Substitutions in an antibody Fv modelled against an ArsC family transcriptional regulator

The target was a bacterial ArsC family transcriptional regulator.

Target sequence (residues named without a prefix): MDDNEFSYELRLIHKDNPKANEVREWMKKSGLDLKRFFNTNGKVFKELNLKVRWASLSEEELLSLLESDGMLHKRPVLVGDDFVLTGFKLAEWESKLKG

Starting Fv (heavy chain H: and light chain L:, each numbered sequentially): VH: QVQLVQSGAEVKKPGSSVKVSCKASGGTFGDLIISWVRQAPGQGLEWMGWILPIDRATNYAQKFQGRVIITADESSNTAYMELNSLKSEDTAVYYCAKLGSTPGRRRGRLRLHGLDIWGQGTMVTVSS VL: DIVLTQTPLSLPVSLGDQASISCRSSQSFVLSNGRAQRHWYLQKPGQSPKLLIYKVSNRASGVPDRFSGSGSGTDFTLKISRVEAEDLGVYFCSQQDPLLRVTFGAGTKLELK

Predicted starting complex, target first:
Amino acid sequence: MDDNEFSYELRLIHKDNPKANEVREWMKKSGLDLKRFFNTNGKVFKELNLKVRWASLSEEELLSLLESDGMLHKRPVLVGDDFVLTGFKLAEWESKLKG
Amino acid sequence: QVQLVQSGAEVKKPGSSVKVSCKASGGTFGDLIISWVRQAPGQGLEWMGWILPIDRATNYAQKFQGRVIITADESSNTAYMELNSLKSEDTAVYYCAKLGSTPGRRRGRLRLHGLDIWGQGTMVTVSS
Amino acid sequence: DIVLTQTPLSLPVSLGDQASISCRSSQSFVLSNGRAQRHWYLQKPGQSPKLLIYKVSNRASGVPDRFSGSGSGTDFTLKISRVEAEDLGVYFCSQQDPLLRVTFGAGTKLELK
Repeated sequence: MDDNEFSYELRLIHKDNPKANEVREWMKKSGLDLKRFFNTNGKVFKELNLKVRWASLSEEELLSLLESDGMLHKRPVLVGDDFVLTGFKLAEWESKLKG
Repeated sequence: QVQLVQSGAEVKKPGSSVKVSCKASGGTFGDLIISWVRQAPGQGLEWMGWILPIDRATNYAQKFQGRVIITADESSNTAYMELNSLKSEDTAVYYCAKLGSTPGRRRGRLRLHGLDIWGQGTMVTVSS
Repeated sequence: DIVLTQTPLSLPVSLGDQASISCRSSQSFVLSNGRAQRHWYLQKPGQSPKLLIYKVSNRASGVPDRFSGSGSGTDFTLKISRVEAEDLGVYFCSQQDPLLRVTFGAGTKLELK
């Protein structure tokens, strides 16, 4: 085991769509709010009109939607010991990796 | 074991484009992270970018942003690297390589390592 | 803006010698020391590069135990306990961040005296 290298894993959403509790843990680990885990530019997000409906849906309802349809999930997902990163947005990633 | 076989050598004129292919066999192509790395004659290695085919996710080195396009075709298990607006400085051997991975602690997880399988390289010569 | 500095750039040896190659990451990068993976590659003449050591100290499949890696922080080292003819070539260190961006060192040519 190389203790000097940061350990992280790629989560393949299409093989294992995360459960609601897992996403809650990711929110805590990453410091990201729930919306950051949604593919907000995706076809399913638009078809469900989630941009307009967001404020009217509870966290539980949104997590249930995310659990039910992996197409709503932002990809790719990288899981480390003390972080979760989604979508590989460069500026966001550099901020998290500096911290 | 995964194997990567690349398209043959190309001779191009300045200002044109080149598209190099990298056909994978073995493994599950969609889950492979394929990087492109080039090496000018007598020089070191230069990373250009990667693709994860299943997600169509890419990341390009800043030097090549705007000139490189990396794509994948899952039906043929083939990744492509296209480099536009070629200059003589782009003369190099272009390699595809996959990121090594082992199963993570749970299904659907991959622990990532270095570039463990490399294609044979494609010589691209840019001359007038 | 990550720079990997390899030392030495040329390492003449006799067969049977011990060899040591060092790599240092620039202190200005966010990605040093805990968020990045560090690897070693060997490129023999006329061949593609080959992964030798991954994540500082893990030998890739088929790599003999005369190769070892170590390091911490911004510095990491490759050692060969007894150089054999098949070990000659150019050694590249690399750093790979969680965005899977890769930086290579300039290379160290291991060659016979």

All structures and rankings below were computed, and none was confirmed by experiment.

(1) Alanine in place of L:Gln96, in CDR-L3, ranked about level with the starting design, which remained the running best. Both residues only grazed Tyr8, so the glutamine amide apparently contributed little in this pose. The loss of some packing elsewhere, on Phe6, Tyr8 and Lys98, was also tolerated.

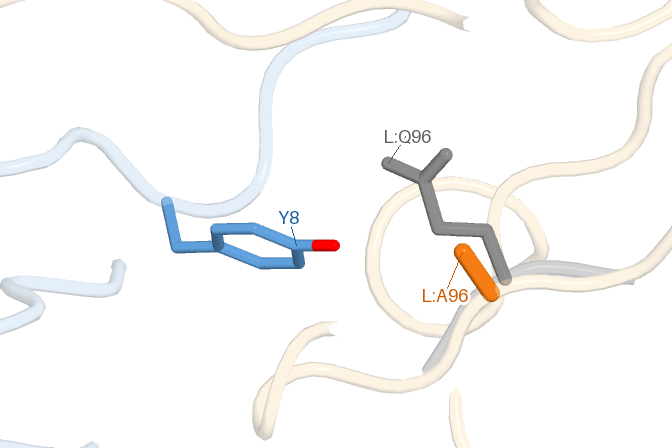
Alanine in place of L:Gln96 beside Tyr8, with the old side chain gray, the new one orange and the target blue. Only one of the repeated predictions is pictured each time, with dashes for its possible hydrogen bonds; the text counts only contacts that most of the models share.

(2) Proline in place of L:Arg35, in CDR-L1, left the ranking essentially unchanged and was not kept. Arginine had rested against Phe6 and Phe83 and formed a salt bridge with Asp82, whereas proline made no lasting contact. The pose shifted, and H:Trp50 replaced H:Ala57 against Pro76, which may have offset the loss.

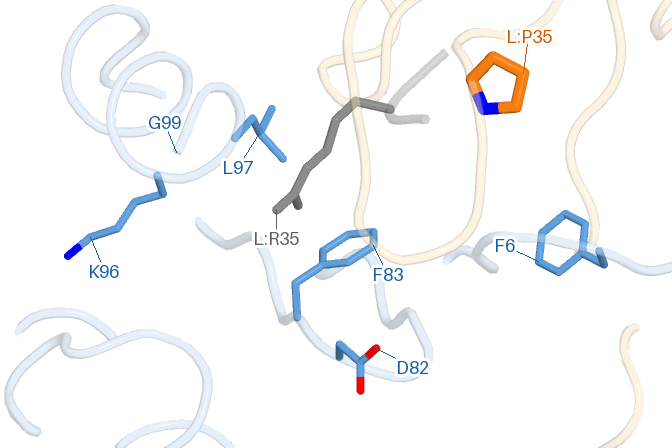
Proline in place of L:Arg35, with Phe6, Asp82 and Phe83 among the target residues shown.

(3) Serine in place of H:Arg107 (CDR-H3), phenylalanine in place of L:Val56 (CDR-L2) and valine in place of L:Leu99 (CDR-L3) together ranked about the same as the running best and were set aside. H:Arg107 and its replacement both lay at the fringe of the interface near Asp16. Phenylalanine, though larger, made less contact with Glu5 than L:Val56 had. L:Val99 lay against Phe88 and Leu90 instead of Trp93, exchanging one hydrophobic surface for another. The individual effects could not be separated.

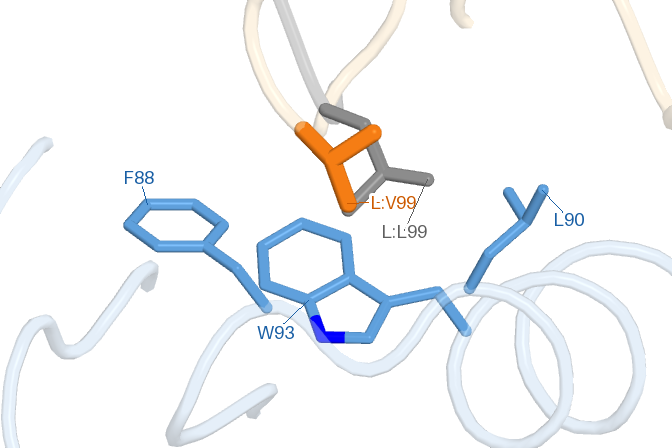
Valine in place of L:Leu99, with Phe88, Leu90 and Trp93.

(4) With lysine in place of L:Arg101, in CDR-L3, the mutant ranked neither better nor worse, and the starting design stood. The shorter lysine preserved the positive charge but not the salt bridge to Glu94, suggesting that this ion pair mattered little here.

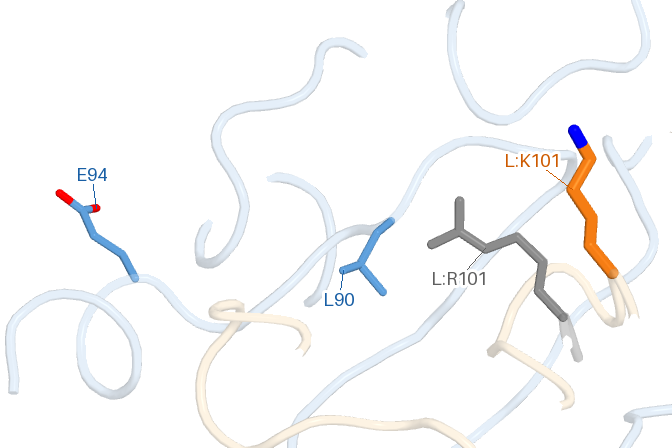
Lysine in place of L:Arg101, with Leu90 and Glu94.

(5) Arginine in place of L:Gly34, in CDR-L1, ranked better, and this mutant became the running best. Like glycine, arginine only brushed Phe6, so the benefit was probably indirect. H:Leu112 gained a backbone-to-backbone hydrogen bond with Tyr8, and L:Gln37 a hydrogen bond to the Phe6 backbone. Replacing a flexible glycine may have settled the loop in a way that favored these bonds, outweighing losses that included the salt bridge from H:Arg109 to Glu9.

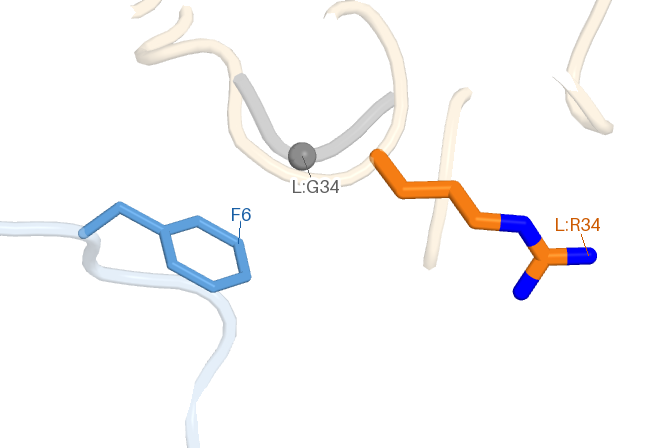
Arginine in place of L:Gly34, with Phe6.

(6) Glycine in place of L:Asn33, in CDR-L1, ranked worse than the new running best and was dropped. Neither residue held any contact with the target, so the interface offered no explanation. Added loop flexibility was one possible cause.

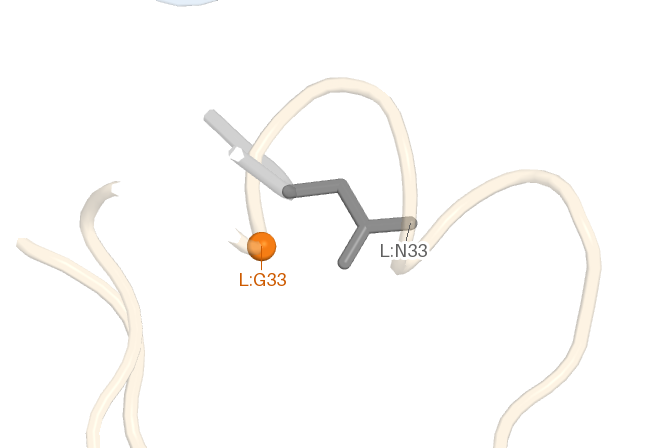
Glycine in place of L:Asn33, with no target residue near enough to be drawn.

(7) The mutant with aspartate in place of L:Ser32, also in CDR-L1, ranked worse and was discarded. Serine had lightly touched Leu97, a nonpolar neighbor ill suited to a carboxylate, and aspartate made no stable contact. The recently gained hydrogen bonds to Phe6 and Tyr8 disappeared, which a new salt bridge from H:Arg105 to Glu9 apparently did not make up for.

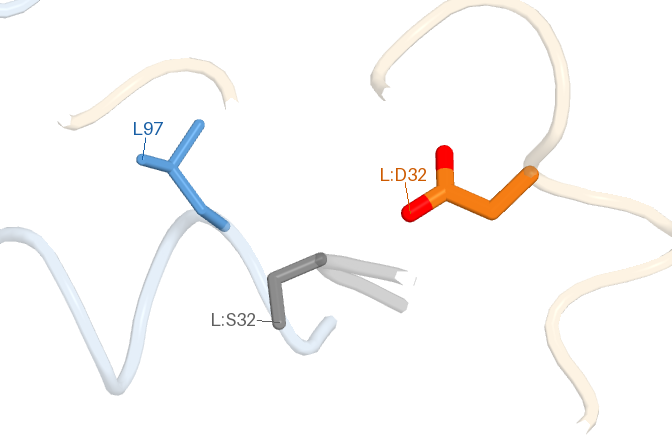
Aspartate in place of L:Ser32 near Leu97, with the old binder superposed on the new pose.

(8) Serine in place of L:Asp97, in CDR-L3, ranked below the running best and was not retained. Aspartate had made only marginal contact with Tyr8, while the serine backbone hydrogen-bonded to it. However, H:Leu112 lost its bond to Tyr8 and L:Gln37 its bond to Phe6, so the local gain seemed to come at a greater cost nearby.

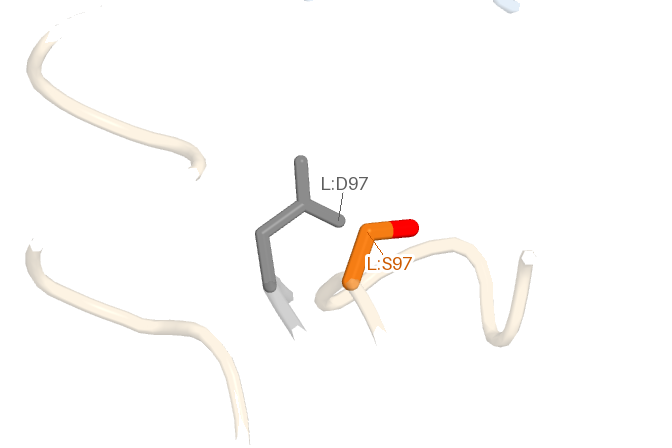
Serine in place of L:Asp97, with no target residue within drawing range.

(9) Asparagine in place of H:Asp55 (CDR-H2), histidine in place of H:Arg107 (CDR-H3) and asparagine in place of L:Leu31 (CDR-L1) together ranked worse and were rejected. The mutant could not be placed reliably on the target, so its contacts were unknown. It lacked both the charge that had paired with Arg75 and the leucine that had packed against Leu97, while H:Arg107 had only skirted Lys15 and Asp16. No single substitution could be blamed.

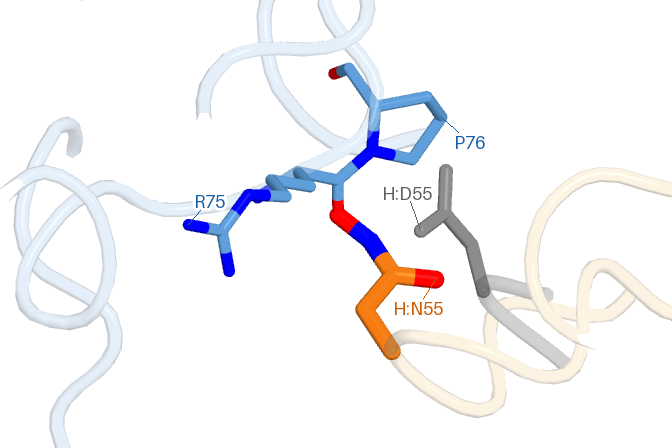
Asparagine in place of H:Asp55, with Arg75 and Pro76.

(10) Valine in place of H:Leu112, in CDR-H3, ranked worse, leaving the running best unchanged. Leucine had packed against Leu10 and paired its backbone with that of Tyr8, but valine was only loosely in touch with either. The bond from L:Gln37 to Phe6 was also lost. Although H:Ile33 took over from H:Leu52 against Leu10, the shorter, β-branched valine appeared to fit this site less well.

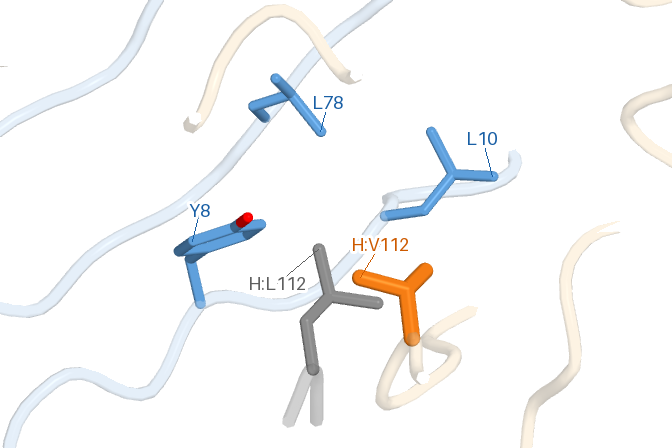
Valine in place of H:Leu112, with Tyr8, Leu10 and Leu78.

(11) With alanine in place of L:Pro98, in CDR-L3, the design ranked worse, so proline stayed. Its ring had sat against Tyr8 and Phe83, whereas alanine skimmed these and other hydrophobic residues without packing firmly on any. Proline probably supplied both a snug nonpolar surface and loop rigidity.

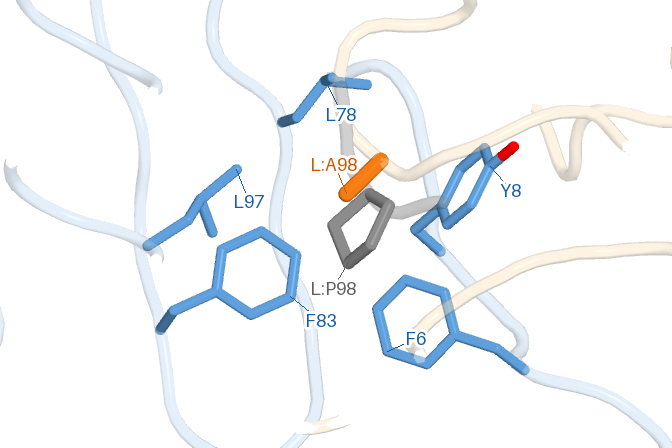
Alanine in place of L:Pro98, with Phe6, Tyr8, Leu78, Phe83 and Leu97.

(12) Alanine in place of L:Gln37, in CDR-L1, ranked worse and was not carried forward. Glutamine had hydrogen-bonded to the Phe6 backbone and lain against Phe6 and Tyr8. A methyl group offered neither the reach nor the polar atoms for this, and no steady contact remained. The bond from H:Leu112 to Tyr8 and a salt bridge from H:Arg109 to Asp16 also vanished.

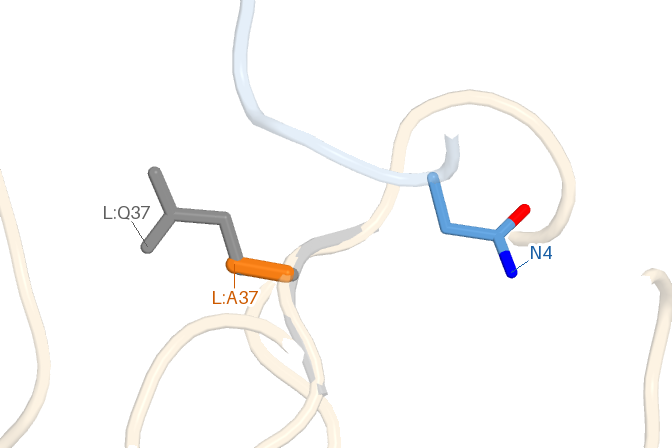
Alanine in place of L:Gln37, shown with Asn4 and with the old binder superposed on the new pose.

(13) Glycine in place of H:Asp55, in CDR-H2, ranked worse, and aspartate was retained. Removing the side chain abolished both the packing and the salt bridge with Arg75. The hydrogen bonds to Phe6 and Tyr8 were lost as well, so the cost may have extended beyond the ion pair.

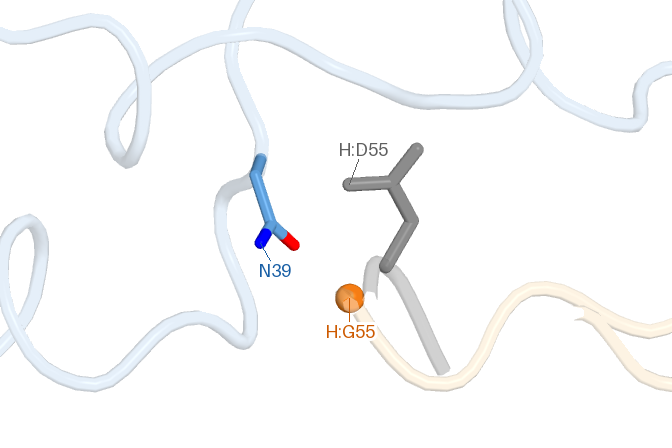
Glycine in place of H:Asp55, shown with Asn39 and with the old binder overlaid on the new pose.

(14) Threonine in place of H:Arg109, in CDR-H3, ranked better and joined L:Arg34 in the running best. Arginine had formed salt bridges with Asp16 and Glu22, but had also pressed its positive charge close to Arg11. Threonine hydrogen-bonded to Glu9 and fitted against the strand from Glu9 to Arg11, while the H:Arg106 backbone gained a bond to Glu9. Relief of repulsion and a closer fit plausibly outweighed the lost salt bridges, even though H:Arg106 now approached Lys29.

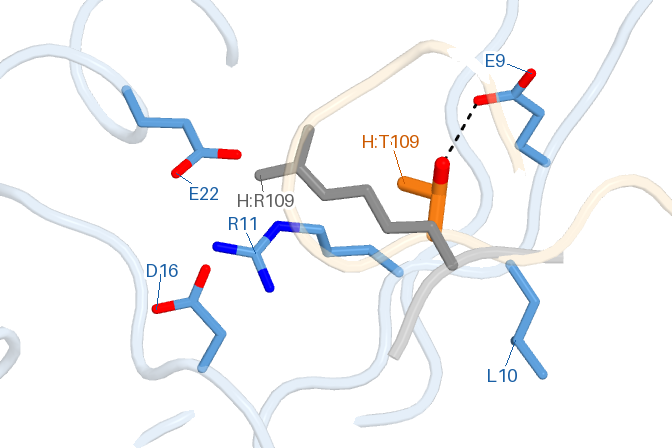
Threonine in place of H:Arg109, with Glu9, Leu10, Arg11, Asp16 and Glu22.

(15) Proline in place of H:Arg105 and isoleucine in place of H:Leu110 (both CDR-H3), combined with isoleucine in place of L:Leu99 (CDR-L3), ranked far better, and all were kept. Proline packed against Glu9, where the arginine backbone had made a hydrogen bond. H:Ile110 preserved the backbone pairing with Leu10 and the contact with Leu12, and added packing on Leu10. L:Ile99 lay against the helical residues Trp93, Glu94 and Lys98, whereas leucine in the running best had contacted Phe88 and Leu90. The pose shifted, bringing H:Trp50 onto Trp93, H:Asn59 onto Phe88 and H:Ile54 onto Arg75, while H:Asp55 lost its salt bridge. Broader nonpolar packing may have explained the gain, but no substitution could be credited alone.

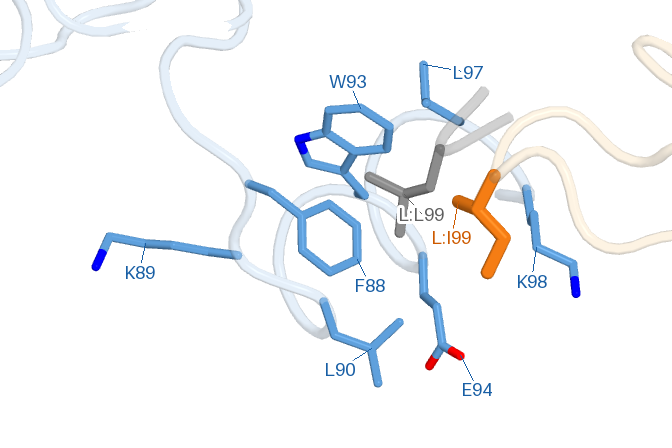
Isoleucine in place of L:Leu99, with Phe88, Leu90, Trp93, Glu94 and Lys98 among the target residues shown.

Mutant 15 was the best design overall, ranking far better than the start, with a confidently predicted interface. It carried H:Pro105, H:Thr109, H:Ile110, L:Arg34 and L:Ile99.

Final Fv: VH: QVQLVQSGAEVKKPGSSVKVSCKASGGTFGDLIISWVRQAPGQGLEWMGWILPIDRATNYAQKFQGRVIITADESSNTAYMELNSLKSEDTAVYYCAKLGSTPGPRRGTIRLHGLDIWGQGTMVTVSS VL: DIVLTQTPLSLPVSLGDQASISCRSSQSFVLSNRRAQRHWYLQKPGQSPKLLIYKVSNRASGVPDRFSGSGSGTDFTLKISRVEAEDLGVYFCSQQDPILRVTFGAGTKLELK

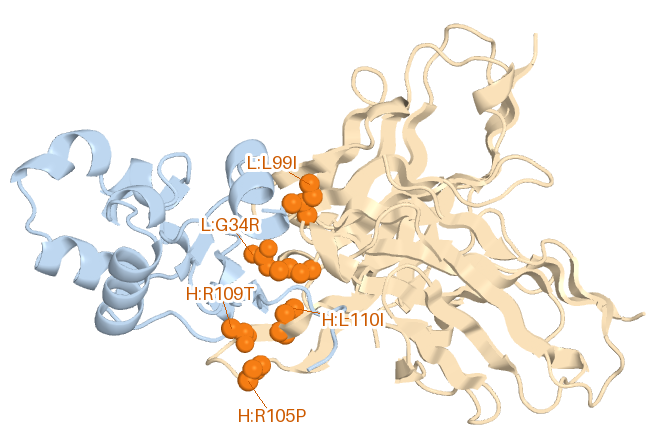
The final complex, with the target pale blue, the binder pale orange and the side chains that differ from the start as orange spheres.

The predictions favored a binder whose CDR-H3 paired with the target backbone at Leu10 and Leu12, through H:Ile110 and H:Gly108, and covered both leucines with an aliphatic side chain. At H:109, beside Arg11, a small neutral hydrogen-bonding residue was preferred to arginine. The best design also placed nonpolar side chains, H:Trp50 and L:Ile99, against the surface around Phe88 and Trp93. Near Phe6 and Tyr8, the predictions favored keeping leucine at H:112, glutamine at L:37 and proline at L:98, although their contacts changed or lapsed in the final pose. Aspartate was favored at H:55, against Arg75, and at L:97, which finally paired with Lys98.

The changes to avoid were shortening those side chains, placing glycine at L:33 or H:55, and introducing aspartate at L:32. Salt bridges alone were a poor guide to predicted binding, since some were lost without penalty and others in mutants that ranked better.